# Minibinder substitutions against an ArsR-family regulator

The target is a DNA-binding transcriptional regulator of the ArsR family from Actinomycetes.

Target sequence: MTQDLDVRLLGVDELTSPADRARLLAPQLKALGDPNRLHLVLLLAEGPATVRELTDASGMGQTLVSHHLAPLREEGLVAVTPRGRSNVYALCCEALAGPVKTLATLAALTPEGADACCR

Starting binder sequence: SETELDKIERAVDRIRRKHPGLSEDAVDELESLRARARAMHAGGPTRKQLRSMRRIRRFLKLIWEKLQ

Predicted complex (target, then binder):
């Protein structure tokens, strides 16, 4: 009965406290929790873009686009790479996996887990 | 000299190497932390980003300690 690998398959939730997970994840969620920033994230999901391209696609002014990209970059949700005279912003999809998996786990409660949920 | 990213990379690598039985979800979370740190490091991390990277490193240390 060799089940060592099965016994050792642990998720981060079993390894860390809720307080530690909240401290780590909250800055990313706060950066996403603005309508303008989320709009830019959804545009970047279509592909990397410069500030000018995001301005044209969003209808925001260029200063406002730059303002909102900063918190996204600050929390590692977007990366910037120089391209000629412009900077290209790209969504860091793998960095989103932590917050997204946390939210998806909460949202995917089955009938067996529904005791924790509102009715 | 060793950057905050280098320390995070080493911490993730050590956890994965020493504990190959981690769940796919745990591995995905570790790799997400690595990716977050890489994004912060790109283009030169700010002082605020360096603080955030140190928070990631402390979180990885807590995981390592629990696995001992």
């Amino acid at each position: 009965m060799t089940q060592d690998l099965d016994v050792r398959l642990l998720g981060v939730d079993e390894l860390t406290s809720p307080a530690d997970r909240a401290r780590l994840l909250a800055p990313q969620l706060k950066a996403l929790g603005d309508p303008n920033r989320l709009h830019l994230v959804l545009l970047l999901a279509e592909g990397p873009a410069t500030v000018r391209e995001l301005t044209d696609a969003s209808g925001m002014g260029q200063t406002l686009v730059s303002h909102h990209l900063a918190p996204l970059r600050e929390e590692g949700l977007v990366a910037v790479t120089p391209r000629g005279r412009s900077n290209v912003y790209a969504l860091c999809c793998e960095a989103l996996a932590g917050p997204v998996k946390t939210l998806a786990t909460l949202a995917a409660l089955t009938p067996e887990g529904a005791d924790a949920c509102c009715r | 000299s060793e950057t905050e990213l280098d320390k995070i990379e080493r911490a993730v690598d050590r956890i994965r190497r020493k504990h190959p039985g981690l769940s796919e979800d745990a591995v995905d979370e570790l790799e997400s932390l690595r990716a977050r740190a890489r994004a912060m490091h790109a283009g030169g991390p700010t002082r605020k980003q360096l603080r955030s990277m140190r928070r990631i490193r402390r979180f990885l240390k807590l995981i390592w300690e629990k696995l001992q």

All structures and binding effects described here come from computation, not measurement.

## Asp28Lys

Binder Asp28, in helix 2, forms a salt bridge with target Lys101. What does reversing its charge do?

Predicted stability is essentially unchanged, and the starting design remains the incumbent. Lys28 rests against target Ala97, while binder Glu29 picks up target Lys101, perhaps offsetting the lost bridge.

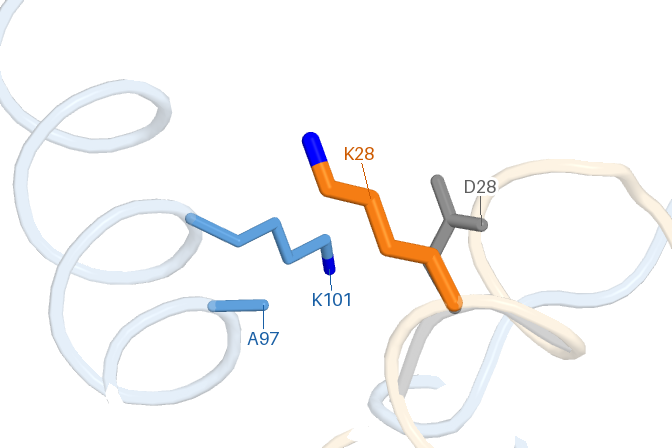
Asp28Lys, with the old side chain in gray, the new one in orange, and target Ala97 and Lys101 in blue. In every panel, a dashed line is a polar contact in that particular model; the description keeps to bonds found in a majority of the models.

## Ile63His

In helix 3, binder Ile63 lies against target Thr16. Can histidine take its place?

The substitution is predicted to destabilize the complex. The mutant cannot be placed reliably on the target, so a poor fit for the polar ring is only a guess.

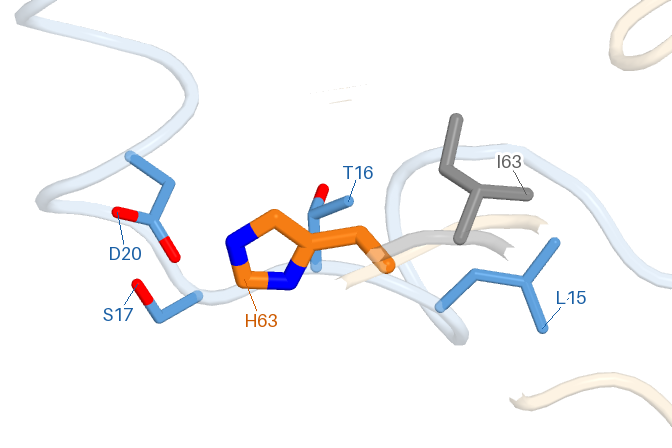
Ile63His overlaid on the earlier design's pose, near target Leu15, Thr16 and Asp20.

## Ser23Leu

Binder Ser23, in the loop before helix 2, hydrogen-bonds to the backbone of target Leu10. How does leucine fare?

It is predicted to destabilize the complex severely. No trustworthy binding arrangement emerges, leaving the cause open, though leucine's bulk may suit this loop poorly.

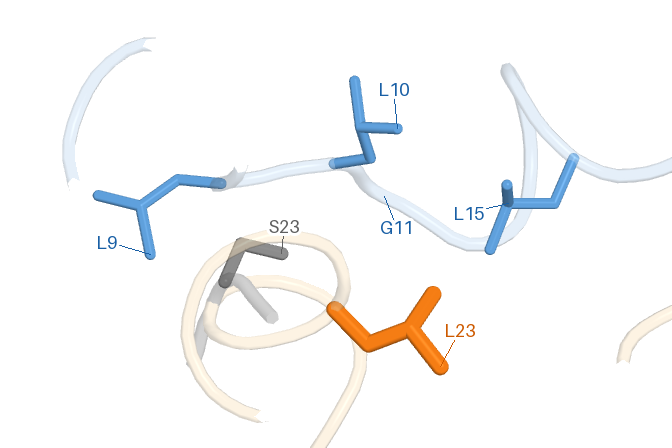
Ser23Leu overlaid on the earlier design's pose, near target Leu9, Leu10 and Gly11.

## Glu29Trp

Binder Glu29, in helix 2, touches target Val12. What happens with tryptophan here?

The mutant is predicted to stabilize the complex and becomes the incumbent. Trp29 reaches target Val12, Leu24, Leu25 and Gly98. Covering this nonpolar patch with a large ring probably outweighs the loss of binder Ser32's hydrogen bonds to the target backbone.

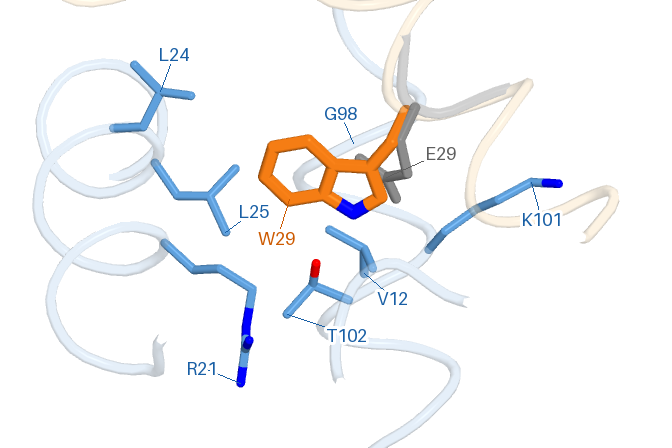
Glu29Trp among target Val12, Leu24, Leu25 and Gly98.

## Asp25Tyr

In the incumbent, binder Asp25 of helix 2 has no consistent target partner. What does tyrosine change?

The prediction is a less stable complex. Tyr25 meets target Lys101, but binder Ser23 loses its main-chain hydrogen bond with target Leu10, and binder Trp29 and Leu33 lose packing. The ring may displace its neighbors.

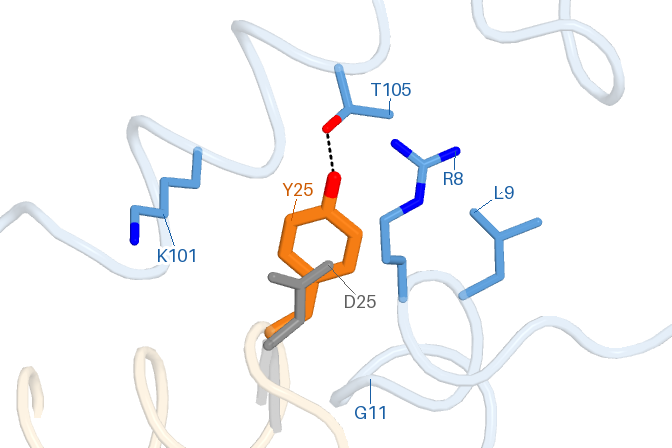
Asp25Tyr with target Gly11, Lys101 and Thr105.

## Leu22His

Binder loop residue Leu22 only grazes target Leu9, Leu10 and Leu15. Does histidine make a difference?

It is predicted to destabilize the complex greatly. His22 brushes target Arg8 and Leu10, while binder Ser23 loses its hydrogen bonds to Leu10 and binder Ala26 leaves target Gly11. Leucine likely holds the loop in position.

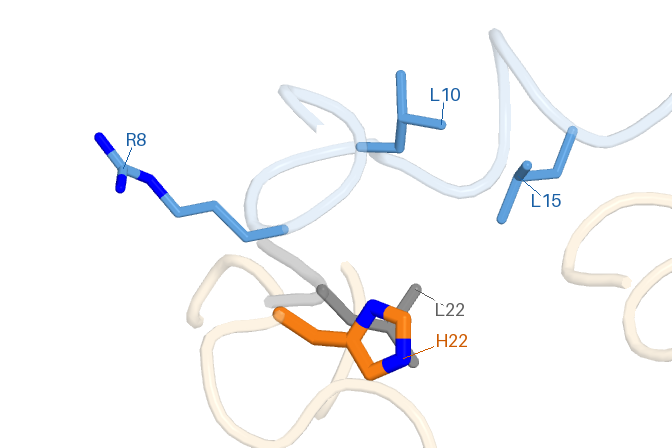
Leu22His near target Arg8, Leu10 and Leu15.

## Lys48Leu

Binder Lys48, in helix 3, leans on target Glu74. How does leucine compare?

The substitution is predicted to destabilize the complex. Leu48 hardly reaches Glu74, and this acidic surface probably prefers a positive charge.

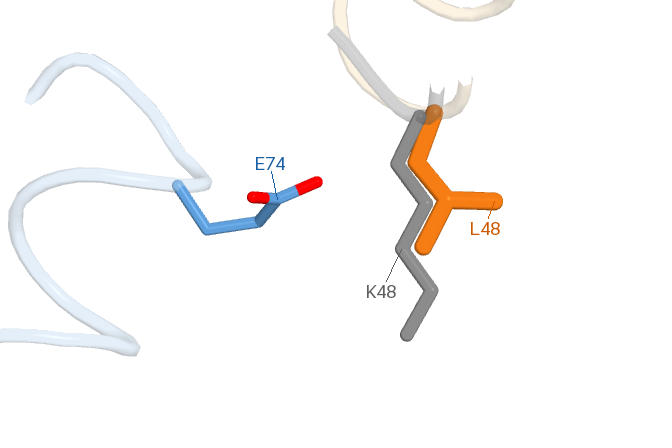
Lys48Leu beside target Glu74.

## Phe59Val

Binder Phe59, in helix 3, nestles against target Thr16, Asp20, Arg21 and Leu24. What follows from substituting valine?

Predicted stability falls. Of those partners, Val59 keeps only Asp20 and Leu24, and binder Trp29 and Lys66 also lose packing. Despite new loop contacts, valine seems unable to replace the broad ring.

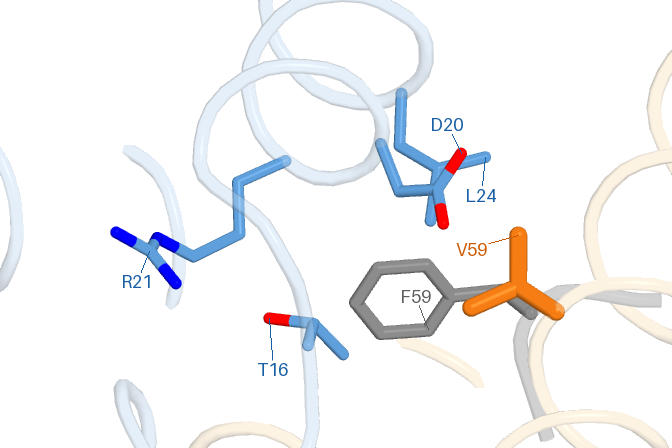
Phe59Val with target Thr16, Asp20, Arg21 and Leu24.

## Leu67Gly

Near the end of helix 3, binder Leu67 sits against target Leu15. What is the effect of glycine?

It is predicted to destabilize the complex sharply. Gly67 scarcely meets Leu15, and binder Trp29 loses target Leu25. Glycine removes a hydrophobic contact and may also fray the helix.

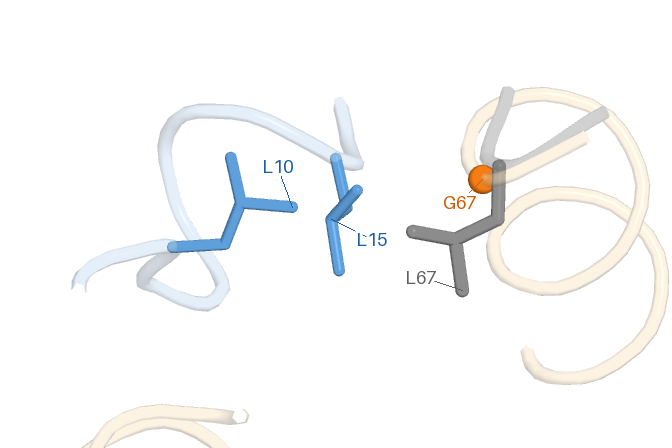
Leu67Gly near target Leu10 and Leu15.

## Ser32Gln

Binder Ser32, in helix 2, now rests on target Ala95. How does the longer glutamine do?

This mutant is predicted to destabilize the complex. Gln32 hydrogen-bonds to the backbone of target Gly98, but binder Trp29 loses Gly98, and binder Asp28 loses packing against target Lys101. The extra length probably crowds the site.

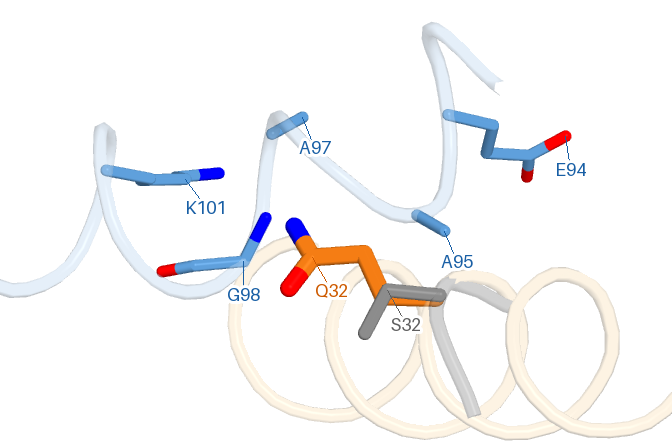
Ser32Gln with target Ala95, Gly98 and Lys101.

## Lys48Ile

What if binder Lys48, the helix 3 residue against target Glu74, becomes isoleucine?

The complex is predicted to lose stability. Ile48 keeps the contact with Glu74, which suggests that packing alone cannot replace lysine's charge, in line with the leucine mutant.

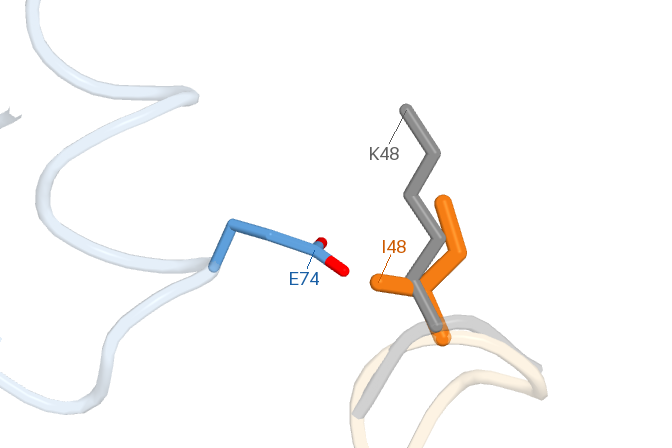
Lys48Ile beside target Glu74.

## Leu62Asp

Binder Leu62, in helix 3, makes only glancing contact with target Leu15 and Asp20. What does aspartate bring?

The substitution is predicted to stabilize the complex, and this mutant, which retains Trp29, becomes the incumbent. The contacts do not explain the gain: Asp62 sits near the like-charged Asp20, and binder Trp29 loses target Gly98.

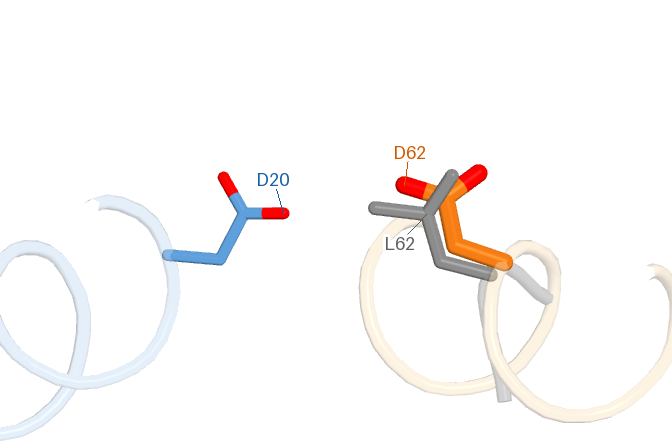
Leu62Asp near target Asp20.

## Ser23Pro

Binder loop residue Ser23 hydrogen-bonds to target Leu10's backbone through both its side chain and its main chain. How does proline perform?

Proline is predicted to stabilize the complex and joins Trp29 and Asp62 in the new incumbent. Pro23 presses against target Arg8, Leu10 and Gly11, while binder His19 gains target Val7 and binder Asp25 gains Gly11. Unlike leucine, the compact, rigid ring may fix the loop in a shape that fits.

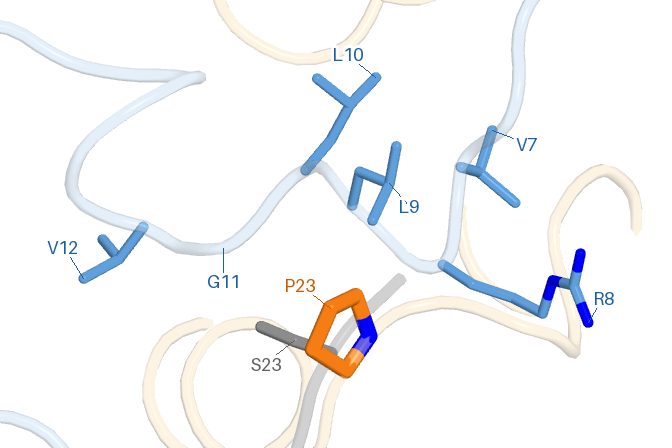
Ser23Pro with target Val7, Arg8, Leu10 and Gly11.

## Arg55Asn

Binder Arg55, in helix 3, lies along target Arg23 and Leu24. What comes of shortening it to asparagine?

Predicted stability stays about level, and the incumbent stands. Asn55 only skims Leu24, and binder Lys66 loses a hydrogen bond to target Glu14's backbone. These contacts apparently contribute little on balance.

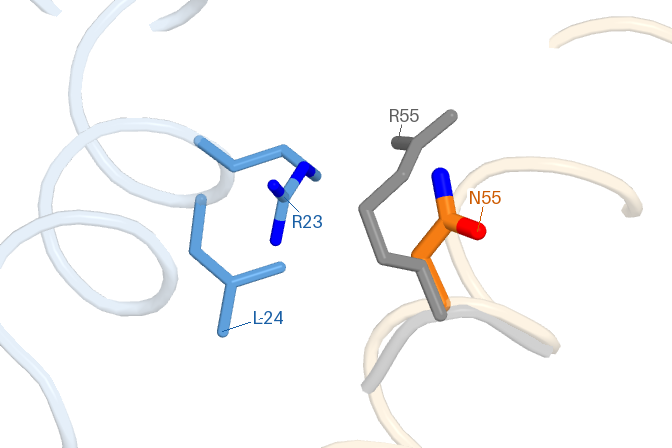
Arg55Asn near target Arg23 and Leu24.

## Thr46Val

Binder Thr46, in the loop before helix 3, hydrogen-bonds to target Glu74. Can the similarly shaped valine stand in?

The mutant is predicted to destabilize the complex. Val46 finds no lasting partner, and binder Lys48 and Gln49 each lose an interaction with Glu74. Threonine's hydroxyl probably organizes this polar cluster.

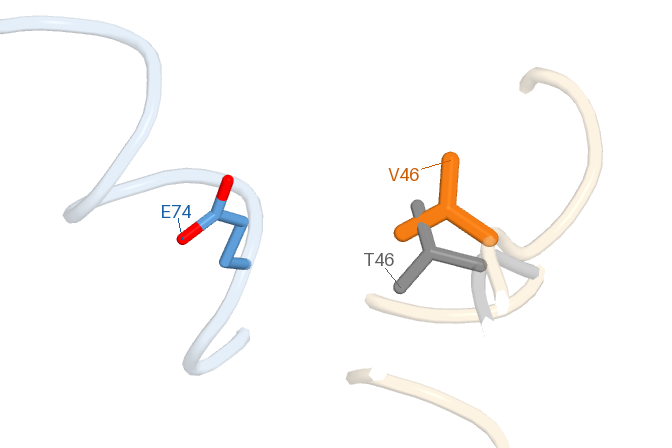
Thr46Val near target Glu74.

## Asp25Tyr alongside Pro23

Binder Asp25, in helix 2, now touches target Gly11 and hydrogen-bonds to target Val12's backbone. What does tyrosine do in this setting?

It is predicted to destabilize the complex markedly. Tyr25 hydrogen-bonds to the backbone of target Leu10 and Gly11, but binder Pro23 loses its packing against the target. As before, the ring appears to dislodge the adjoining loop.

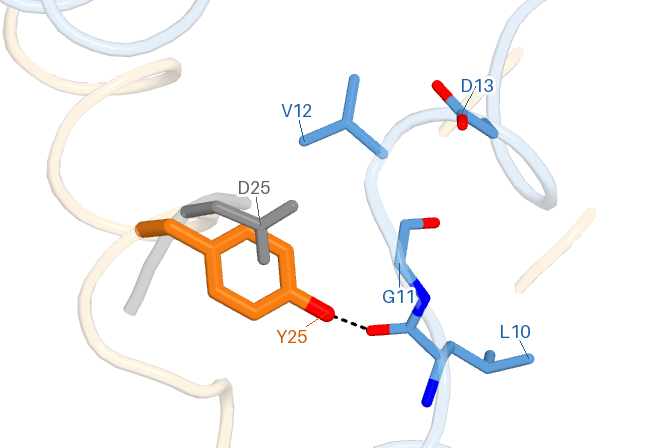
Asp25Tyr with target Leu10, Gly11 and Val12.

## Phe59Glu

Binder Phe59 still spans target Thr16, Asp20, Arg21 and Leu24 from helix 3. How is glutamate received?

The prediction is a far less stable complex. Glu59 hydrogen-bonds to Thr16 and touches Leu24, but brings negative charge close to Asp20. Repulsion likely compounds the loss of aromatic packing seen with valine.

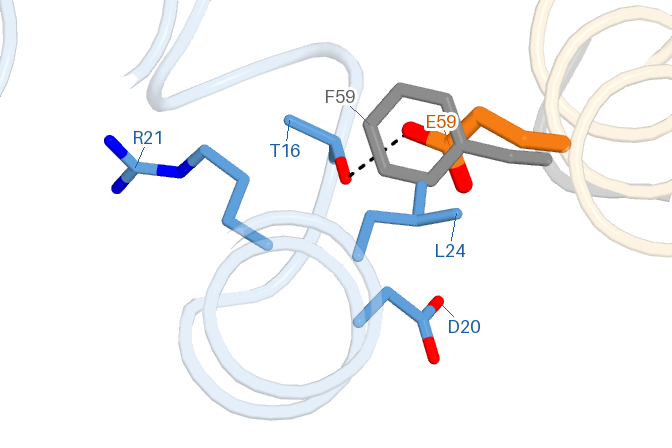
Phe59Glu with target Thr16, Asp20, Arg21 and Leu24.

## What the target wants from a binder

The best design combines Glu29Trp, Leu62Asp and Ser23Pro. It is predicted to form a much more stable complex than the starting design, with a confidently modelled interface.

Final binder sequence: SETELDKIERAVDRIRRKHPGLPEDAVDWLESLRARARAMHAGGPTRKQLRSMRRIRRFLKDIWEKLQ

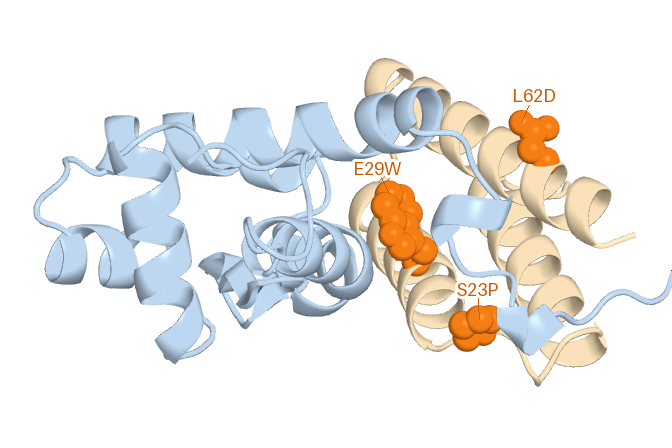
The whole final complex, with the target in pale blue, the binder in pale orange, and side chains that differ from the start as orange spheres.

The predictions favor large aromatic side chains at two binder positions. Trp29 covers target Val12, Arg21, Gly98 and Pro99 and hydrogen-bonds to Thr102, while Phe59 fills the site between target Thr16 and Leu24. Binder Ile63 and Leu67 supply aliphatic packing around target Leu15.

Around target Leu10 and Gly11, they favor a binder loop with leucine at 22 and proline at 23, followed by the small Asp25. Near target Glu74 and Glu75, they favor polar and positive groups: a hydroxyl at binder position 46 and lysine at 48. Binder Arg36 and Gln49 also engage this acidic patch, though neither is tested. Binder positions 28 and 55 tolerate the substitutions tried, and aspartate is favored at 62 for reasons that remain unclear.

The predictions argue against bulkier side chains at binder positions 25 and 32, leucine at 23, histidine at 22 or 63, nonpolar replacements at 46 and 48, a small or acidic residue at 59, and glycine at 67.